# Shaping an Antibody Fv Against a Ferredoxin-Type Protein

The surface this antibody covers is mostly helical, with a short stretch of loop, and it mixes exposed hydrophobic side chains with acidic and basic ones. It belongs to a 2Fe-2S ferredoxin-type domain-containing protein from Spirochaetota, and the sequence shown may be one domain of that protein. All structures and outcomes here are computed, and none is measured.

Target sequence: MIIDITVNNVLKQVQARSGDRLVDILRDELGLSSLQPDCRCGKCGRCFVFMDSRLVHSCLVPAFKAKGSTIGTYESIAESADAREILFAFEKAQCVPCAFCKTSKVMAVADLLARNPLPGKEEILDQLDMVSCSCSDPATLVDAVGIAAEMRNKRKFNRADK

Starting Fv: VH: EVKLEESGGGLVQPGGSMKLSCVASGITFDESILSWVRQSPEKGLEWVAEIRRKANNYATHYAASVKGRFTISRDDSKSSVYLQMNNLRPEDTGIYYCTTEDIINFGEHYWGQGTSLTVSS VL: DIVLTQSPASLAVSLGQRATISCRASESDSFGFNLFINWFQQRPGQPPKLLIYAADILNSGVPARFSGSGSGTDFSLNIHPMEEDDTAMYFCQQESSFTRTFGGGTKLEIK

Folding the sequences together gives this model.
């Protein structure tokens, strides 16, 4: 079957079987190398994408479900102010992610802050539990997200009328 | 009002030891990163050491030039940070500033007035 | 250790004109993170004061005539328009996960 998907703001037509996994289409057919599936069962977070503005495990999305969707991968957000702020926050908190989990953690934090600009400690730890990686300490993860939230807040909301 | 007051500086011979103290008020001390920075005419500003919060197990980091000779510590109950300096060298001469920063609100970054250390025979 | 080289070492600028101070790092972050660059002002007889953090974010209470820019290994501090109160030493600083280093400083004066 041929499916239409908008990937990083570019319309793509892809030949796929209905049961093909979205992660394999994006990585193998479209060359999006930020996707590094490991577990392929929705536990590691290495296949995160935004599908219609929702964070999903692309390894769990069959091709027929992706038809007509808008897909955002790490490649599209890497140069954004959000990703820049999150990466600075990890450095500042001494919570530098390893090469295997960097994109997963950035994507998870970006999703969290888009939904809740002032997350609490429990919410931060719950969100980051979606990424199976032991390279970072929980206290430094909470610090990193707090720093990123503060930077995002100063960028997006400092022009309030009062 | 935020206030950082260093003490313990003075004149010491090469190979000697000295302990600096800094007492803070007007900040949330137990949520702050504490650091020492020194300044000399020859080398300008030079970061010396930092100590993180209790939540970070009081992790410490040192400049290569002082590692193994200097020890930073803190006492949250006294709102105080310390720098134990051993095997002092003439190159350690300068004004030593105590600094604090809030890890989340980086604009809350404060310095004391400094205490002078001279290492000379 | 990342070495920061400031230029010029001394700068004289007429009132109302633009002052530009450069800070160059010996290396960028090997993991693709940007260097966390801060700028400090030190007036005679005073400790340093934070002006700019994260390369381009103005600290609270600092006049809008101060701005920062740069990425990778090249960063700058701009002051426009130059005022008498801006006569001071200026230092850049980088923060890495475990170390911090300062630039050598730039003396800024009214011409």
């Amino acid at each position: 079957m041929i499916i239409d998907i908008t990937v990083n703001n570019v319309l793509k037509q892809v030949q796929a079987r209905s049961g093909d996994r979205l992660v394999d289409i994006l990585r193998d057919e479209l060359g999006l190398s930020s996707l590094q599936p490991d577990c392929r069962c929705g536990k590691c977070g290495r296949c995160f994408v935004f599908m219609d503005s929702r964070l999903v495990h692309s390894c769990l999305v069959p091709a027929f479900k992706a038809k007509g969707s808008t897909i955002g991968t790490y490649e599209s957000i890497a140069e954004s102010a959000d990703a820049r702020e999150i990466l600075f926050a990890f450095e500042k908190a001494q919570c530098v992610p390893c090469a295997f989990c960097k994109t997963s953690k950035v994507m998870a934090v970006a999703d969290l802050l888009a939904r809740n600009p002032l997350p609490g400690k429990e919410e931060i730890l719950d969100q980051l539990d979606m990424v199976s990686c032991s390279c970072s300490d929980p206290a430094t993860l909470v610090d990193a997200v707090g720093i990123a939230a503060e930077m995002r807040n100063k960028r997006k909301f400092n022009r309030a009328d009062k | 009002e935020v206030k950082l007051e260093e003490s313990g500086g003075g004149l010491v011979q090469p190979g000697g030891s000295m302990k600096l103290s800094c007492v803070a008020s007007g900040i949330t001390f137990d949520e702050s990163i504490l650091s020492w920075v020194r300044q000399s005419p020859e080398k300008g500003l030079e970061w010396v050491a930092e100590i993180r919060r209790k939540a970070n197990n009081y992790a410490t980091h040192y400049a290569a030039s002082v590692k193994g000779r200097f020890t930073i510590s803190r006492d949250d109950s006294k709102s105080s940070v310390y720098l134990q300096m051993n095997n002092l060298r003439p190159e350690d001469t300068g004004i030593y500033y105590c600094t604090t920063e809030d890890i989340i609100n980086f604009g809350e970054h404060y310095w004391g007035q400094g205490t002078s250390l001279t290492v000379s025979s | 250790d990342i070495v920061l080289t400031q230029s010029p070492a001394s700068l004289a600028v007429s009132l109302g004109q633009r002052a530009t101070i450069s800070c160059r790092a010996s290396e960028s972050d090997s993991f693709g993170f940007n260097l966390f660059i801060n700028w400090f002002q030190q007036r005679p007889g005073q400790p340093p004061k934070l002006l700019i953090y994260a390369a381009d974010i103005l600290n609270s209470g600092v006049p809008a005539r101060f701005s920062g820019s740069g990425s990778g290994t090249d960063f700058s501090l701009n002051i426009h328009p130059m005022e008498e109160d801006d006569t001071a030493m200026y230092f850049c600083q980088q923060e890495s996960s475990f170390t911090r280093t300062f630039g050598g400083g730039t003396k800024l004066e009214i011409k």

Numbering runs sequentially along each chain and follows no antibody scheme. Binder residues are marked VH or VL. Each trial makes its swaps in the running best, initially the starting Fv, and is compared with it.

## Trial 1: VH I103N and VL F98T

VH I103, in CDR-H3, rests against target D143 and I147, while VL F98, in CDR-L3, only grazes target Q94. Both become smaller polar residues.

The pair is predicted to be severely damaging, and neither swap is kept. The variant has no reliable modelled position on the target, so its contacts cannot be read. Losing a hydrophobic partner for target I147 is a plausible cause, but the two swaps cannot be separated.

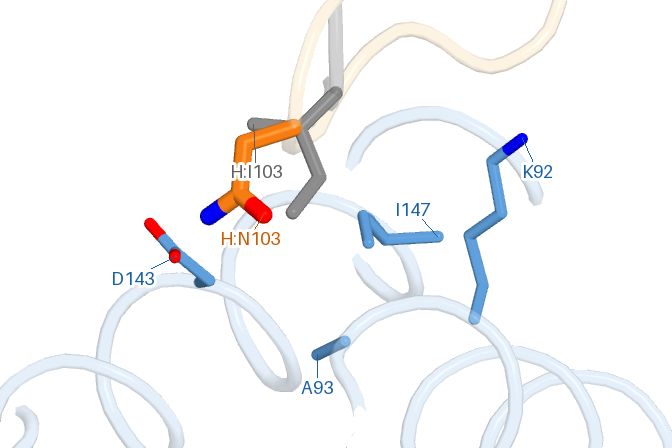
VH I103N, with the variant overlaid on the earlier design's pose, near target K92, A93, D143 and I147; in the close-ups, old side chains are gray, new ones orange and target residues blue. Here and below, any dashes link polar atoms that lie close in one sampled model; a bond that most other predictions lack is treated as absent in the text.

## Trial 2: VH F106L

The ring of VH F106, also in CDR-H3, lies against target K92, I147 and M151. Leucine is smaller but still hydrophobic.

Predicted binding is improved, and this variant becomes the running best. VH L106 retains only the contact with target M151, so the contacts do not explain the gain. Perhaps the smaller side chain lets the loop settle more comfortably.

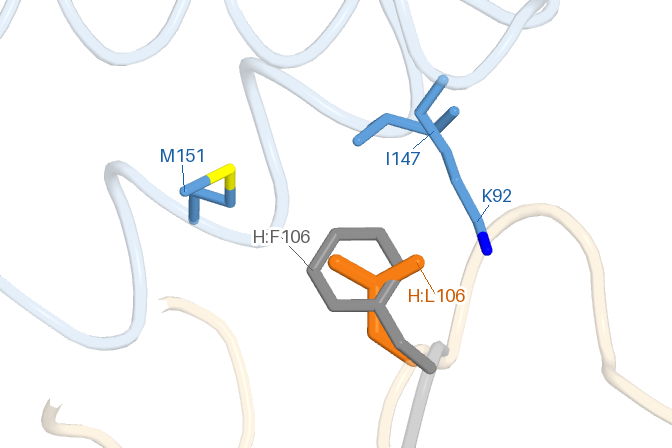
VH F106L beside target K92, I147 and M151.

## Trial 3: VL Y53R

The framework residue VL Y53 hydrogen-bonds to target K154 in the starting Fv, but only brushes it in the running best. The swap replaces a neutral ring with a positive charge.

The variant is expected to be a much weaker binder and is dropped. No trustworthy arrangement of the complex emerges. Repulsion from target K154 may be responsible, or the framework may need the ring to support nearby loops.

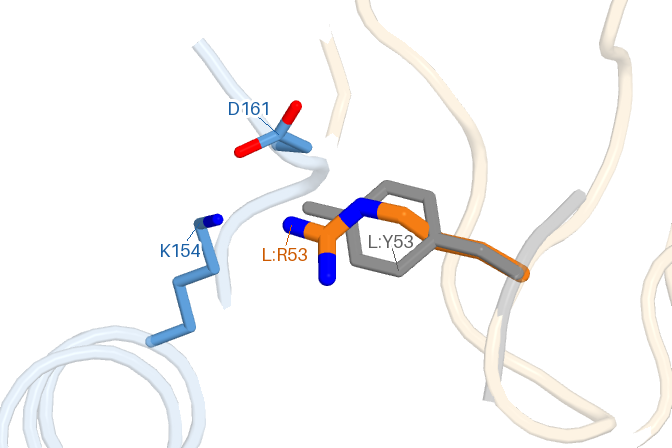
VL Y53R, with the variant overlaid on the earlier design's pose, near target K154 and D161.

## Trial 4: VH I103W and VL N34T

Tryptophan replaces VH I103, the partner of target D143 and I147. Threonine replaces VL N34, a CDR-L1 residue in faint contact with target R84 and F88.

Predicted binding is reduced, so the running best stands. VH W103 keeps target D143 but loses I147, while VH I104 gains target I147 and E150. VL T34 and VL A54 both settle against target F88. The bulky ring may fit poorly where isoleucine sat, although the threonine could share the blame.

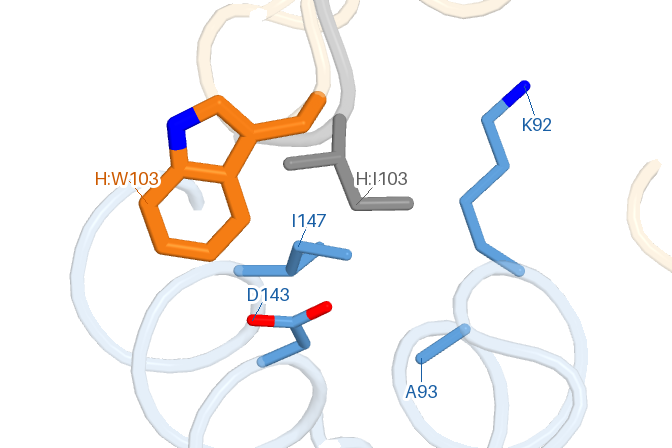
VH I103W among target K92, A93, D143 and I147.

## Trial 5: VL N34R

VL N34, lightly touching target R84 and F88, now changes alone, to a long, positively charged residue.

The swap is predicted to be tolerated, with no gain, and is not adopted. VL R34 merely skims target F88, and VL S97 picks up a hydrogen bond to target E91. The flexible arginine can probably turn away from target R84, which would explain why the like charge carries no evident cost.

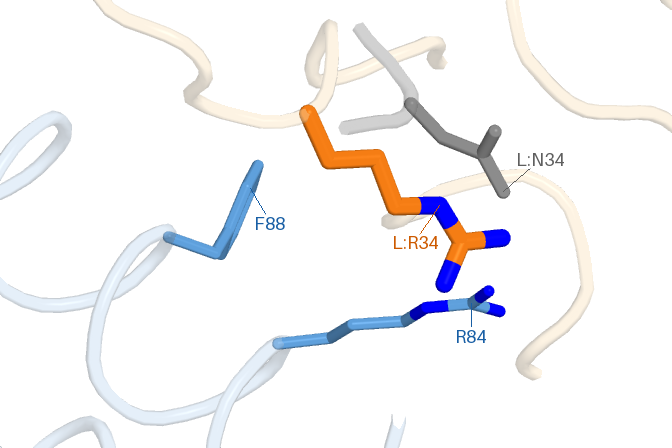
VL N34R near target R84 and F88.

## Trial 6: VL A54K

VL A54, in CDR-L2, sits at the edge of contact with target M151. Lysine adds both length and charge.

This variant is expected to be a weaker binder and is set aside. VL K54 does reach target M151 and lies against it. However, methionine offers nothing to neutralize a charge, so the cost of shielding lysine from water may outweigh the added packing.

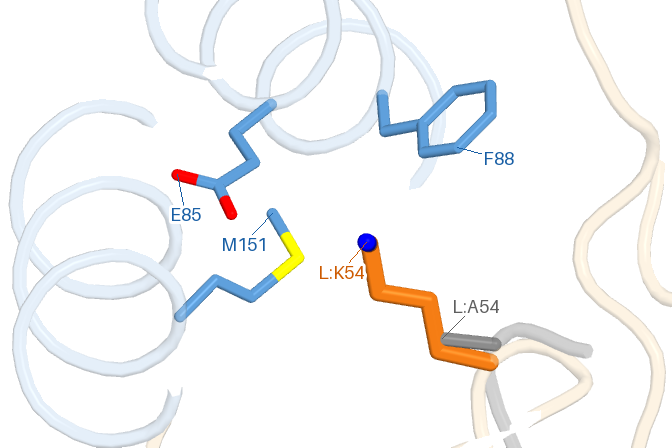
VL A54K near target E85, F88 and M151.

## Trial 7: VL F36W

VL F36, in CDR-L1, presses against target F88. Tryptophan keeps the aromatic character and enlarges the ring system.

The swap is predicted to be damaging and is discarded. VL W36 touches both target F88 and M151, and VH L106 gains target I147. These added contacts do not account for the loss, though the larger ring may crowd a space that phenylalanine already fills.

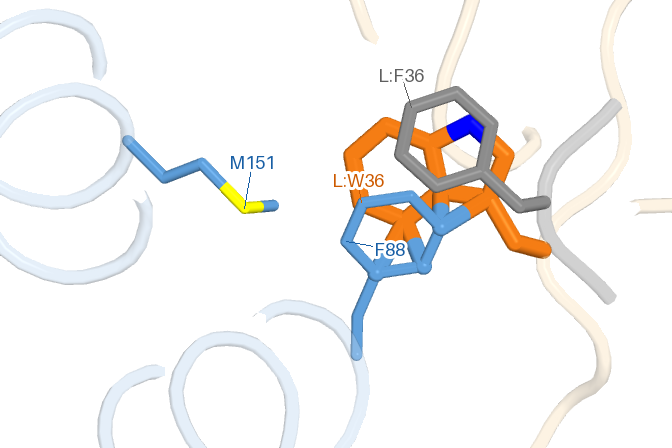
VL F36W beside target F88 and M151.

## Trial 8: VL S96P

VL S96, in CDR-L3, makes only glancing contact with target E91. Proline removes the hydroxyl and restricts the backbone.

The change is predicted to be advantageous and joins VH F106L in the running best. VL P96 nestles against target F88, E91 and K92, and both VH L106 and VL E95 now reach target F88. In exchange, VH E50 loses its hydrogen bond to target Q94, VL S97 loses its backbone bond to target E91, and VL F31 leaves target V96. A stiffer loop and closer packing around target F88 probably repay these losses.

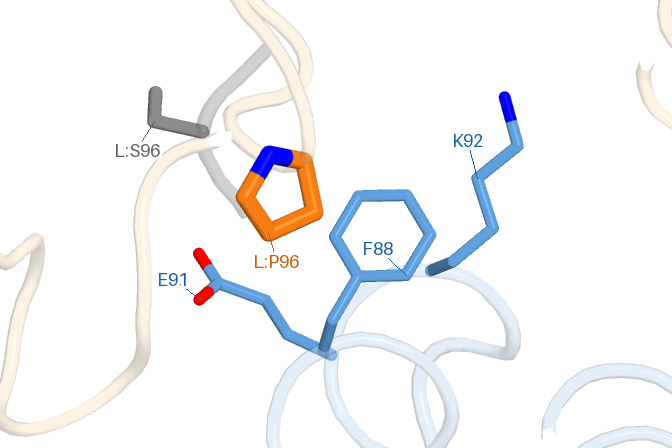
VL S96P, with the old binder overlaid on the new pose, beside target F88, E91 and K92.

## Trial 9: VH R52K

VH R52, in CDR-H2, hydrogen-bonds to the backbone of target K92 and lies along target Q94. Lysine preserves the charge with a shorter reach.

Predicted binding is sharply reduced, and the arginine stays. VH K52 still touches target Q94 but makes no bond to the backbone. Elsewhere, contact with target R84 passes from VL N34 to VL F36. Charge alone appears insufficient here: the length and hydrogen-bonding geometry of arginine probably matter.

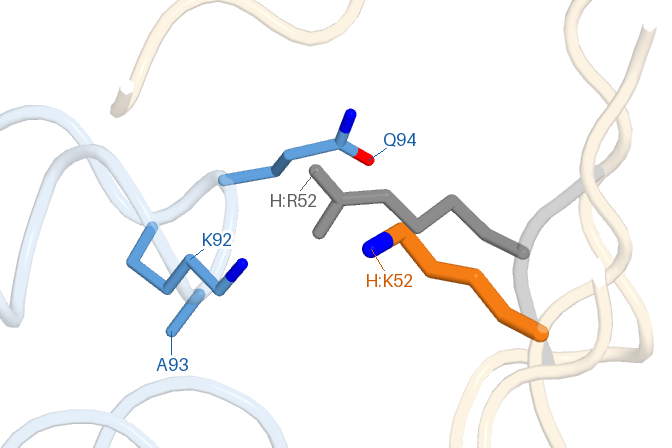
VH R52K near target K92, A93 and Q94.

## Trial 10: VL N34V

In the running best, VL N34 now rests against target R84. Valine is similar in size but nonpolar.

Predicted binding is essentially unchanged, so the swap is not carried forward. VL V34 touches target R84 and L87, and VL D56 forms a salt bridge with target R159. Together with the arginine result, this suggests a permissive position.

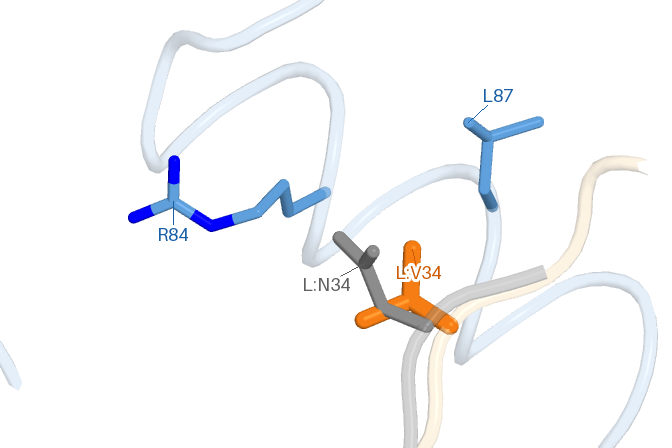
VL N34V beside target R84 and L87.

## Trial 11: VH R52H and VL I57W

Histidine replaces VH R52, which binds the backbone of target K92 and flanks Q94. Tryptophan replaces VL I57, a CDR-L2 residue lying against target K154.

Together they are predicted to be strongly damaging, and both are dropped. VH H52 touches and hydrogen-bonds to target Q94 but misses the K92 backbone, while VL W57 spans target M151 and K154. Other contacts shift too: VH H61 bonds to target Q94, VL F33 leaves target E91 and V96, and VL P96 leaves target K92. The missing backbone bond echoes the lysine variant and is a likely cause, though the tryptophan's effect is not isolated.

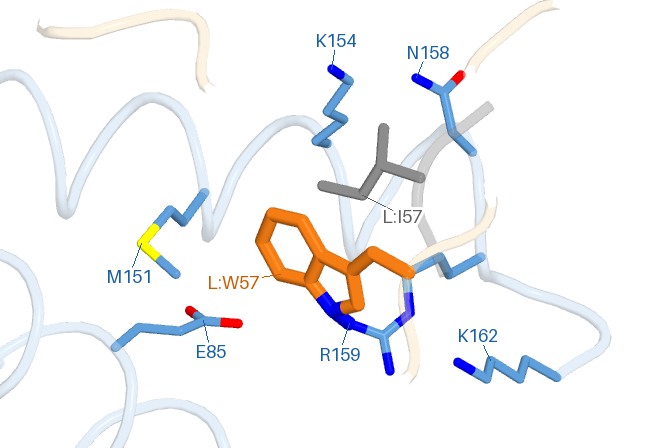
VL I57W near target E85, M151, K154, N158, R159 and K162.

## Trial 12: VL F31W and VL G32S

These swaps are neighbors in CDR-L1. VL F31 has no consistent contact with the target, and VL G32 just grazes target L87.

The variant is expected to be a stronger binder, and both swaps enter the running best. VL W31 lies against target L87, F90, E91, V96, P97 and K102, and makes a backbone hydrogen bond with K102. VL S32 also meets target L87, while VL F33 gives up target L87, E91 and V96. VH E50 regains its bond to target Q94, and VL N34 forms one to target R84.

The broad indole ring seems well suited to this largely hydrophobic patch. Serine may help by shaping the loop, however, so the credit belongs to the pair.

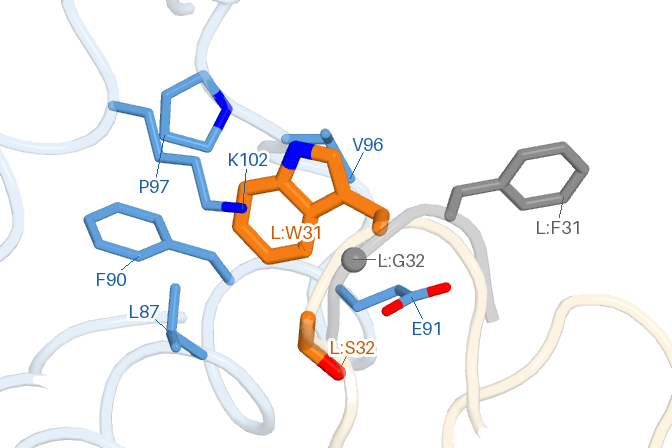
VL F31W and VL G32S among target L87, F90, E91, V96, P97 and K102.

## Trial 13: VH I103L and VL N34V

VH I103, still against target D143 and I147, becomes its isomer leucine. VL N34, which touches and hydrogen-bonds to target R84, becomes valine.

The combination is predicted to be tolerated, without advantage, and the running best is retained. VH L103 keeps both contacts and adds target K92, and VH I104 reaches target I147. VL V34 stays against target R84 without the hydrogen bond. Unlike asparagine or tryptophan, leucine preserves both size and hydrophobicity at VH 103, which may be what this site requires.

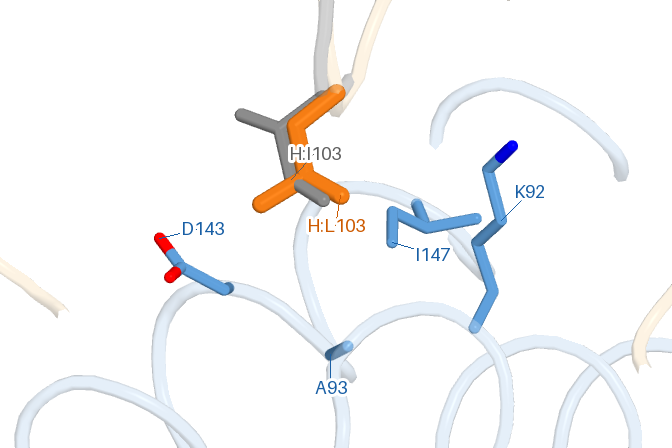
VH I103L among target K92, A93, D143 and I147.

## Trial 14: VH A55T and VH N105K

VH A55, in CDR-H2, has no lasting contact with the target. VH N105, in CDR-H3, only skims target E150.

Predicted binding stays about the same, and neither swap is kept. VH T55 remains out of contact, and VH K105 still only brushes target E150. No salt bridge appears, perhaps because both charged groups are well solvated at the rim of the interface.

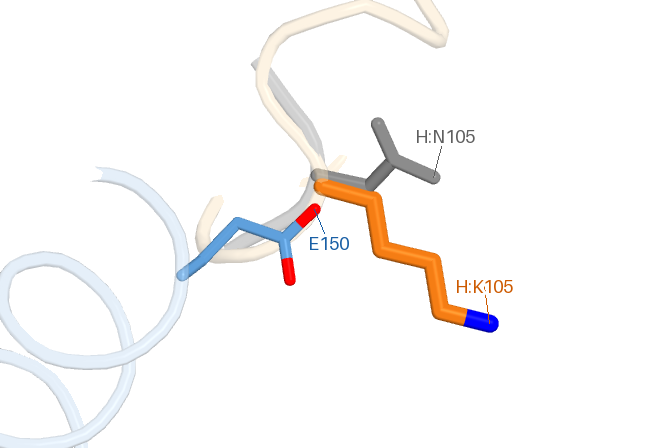
VH N105K near target E150.

## Trial 15: VH I33R and VL Y53F

VH I33, in CDR-H1, makes no regular contact with the target and becomes arginine. VL Y53, lightly touching target K154, loses its hydroxyl.

This variant is expected to be a weaker binder and is not adopted. VH R33 places a positive charge near target K92, while VL F53 still grazes target K154. VH I103 loses target I147, although VH I104 gains target D143 and VH L106 gains target K92. Charge repulsion is a reasonable suspect, but a contribution from the missing hydroxyl cannot be excluded.

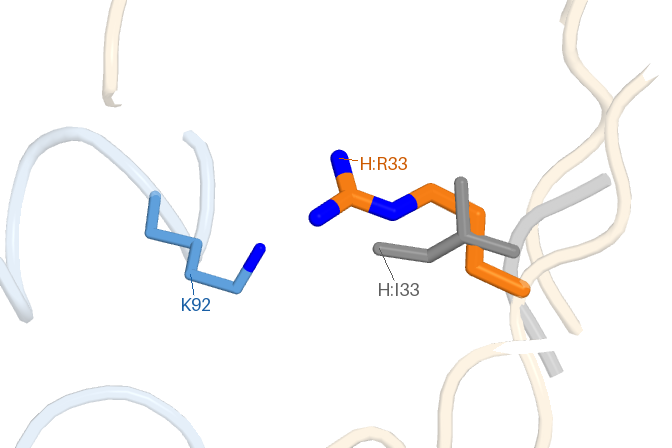
VH I33R near target K92.

## The resulting design

The best design overall comes from trial 12 and carries VH F106L with VL F31W, G32S and S96P. Its predicted binding is greatly improved over the starting Fv, although confidence in the modelled interface is only moderate.

Final Fv: VH: EVKLEESGGGLVQPGGSMKLSCVASGITFDESILSWVRQSPEKGLEWVAEIRRKANNYATHYAASVKGRFTISRDDSKSSVYLQMNNLRPEDTGIYYCTTEDIINLGEHYWGQGTSLTVSS VL: DIVLTQSPASLAVSLGQRATISCRASESDSWSFNLFINWFQQRPGQPPKLLIYAADILNSGVPARFSGSGSGTDFSLNIHPMEEDDTAMYFCQQEPSFTRTFGGGTKLEIK

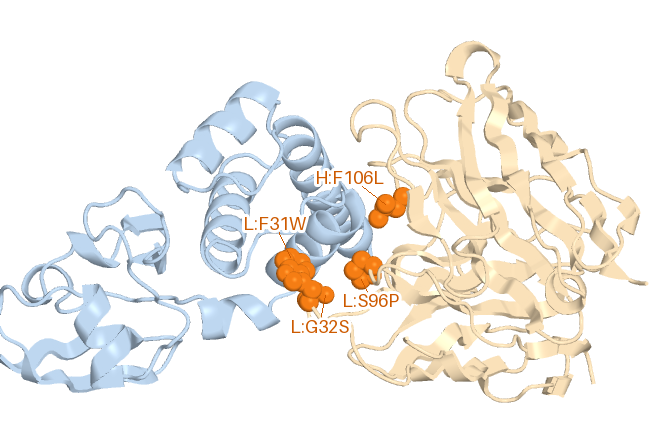
The whole final complex, with the target in pale blue, the binder in pale orange and side chains that differ from the start as orange spheres.

## What this target wants from a binder

The predictions favor well-fitted hydrophobic side chains. Around target F88 and M151, that means leucine at VH 106, phenylalanine at VL 36 and proline at VL 96. The patch including target L87, F90, V96 and P97 favors tryptophan at VL 31, accompanied by serine at VL 32. Target I147 appears to suit a medium-sized aliphatic residue at VH 103, either isoleucine or leucine.

Among polar positions, the clearest predicted preference is arginine at VH 52, which reaches the backbone of target K92. The model also has VH E101 and VL E95 forming salt bridges with target K92, VH R53 pairing with target D143, and VH E50 and H61 bonding to target Q94, though no trial swaps these residues. VL 34 accepts varied side chains, and VH 55 and 105 appear permissive when changed together.

The predictions argue against extra bulk at VL 36, lysine at VL 54 and arginine at VL 53. Less certainly, because other swaps came with them, they disfavor asparagine or tryptophan at VH 103 and an added positive charge beside target K92. Throughout, a side chain's fit appears to matter more than how many target residues it touches.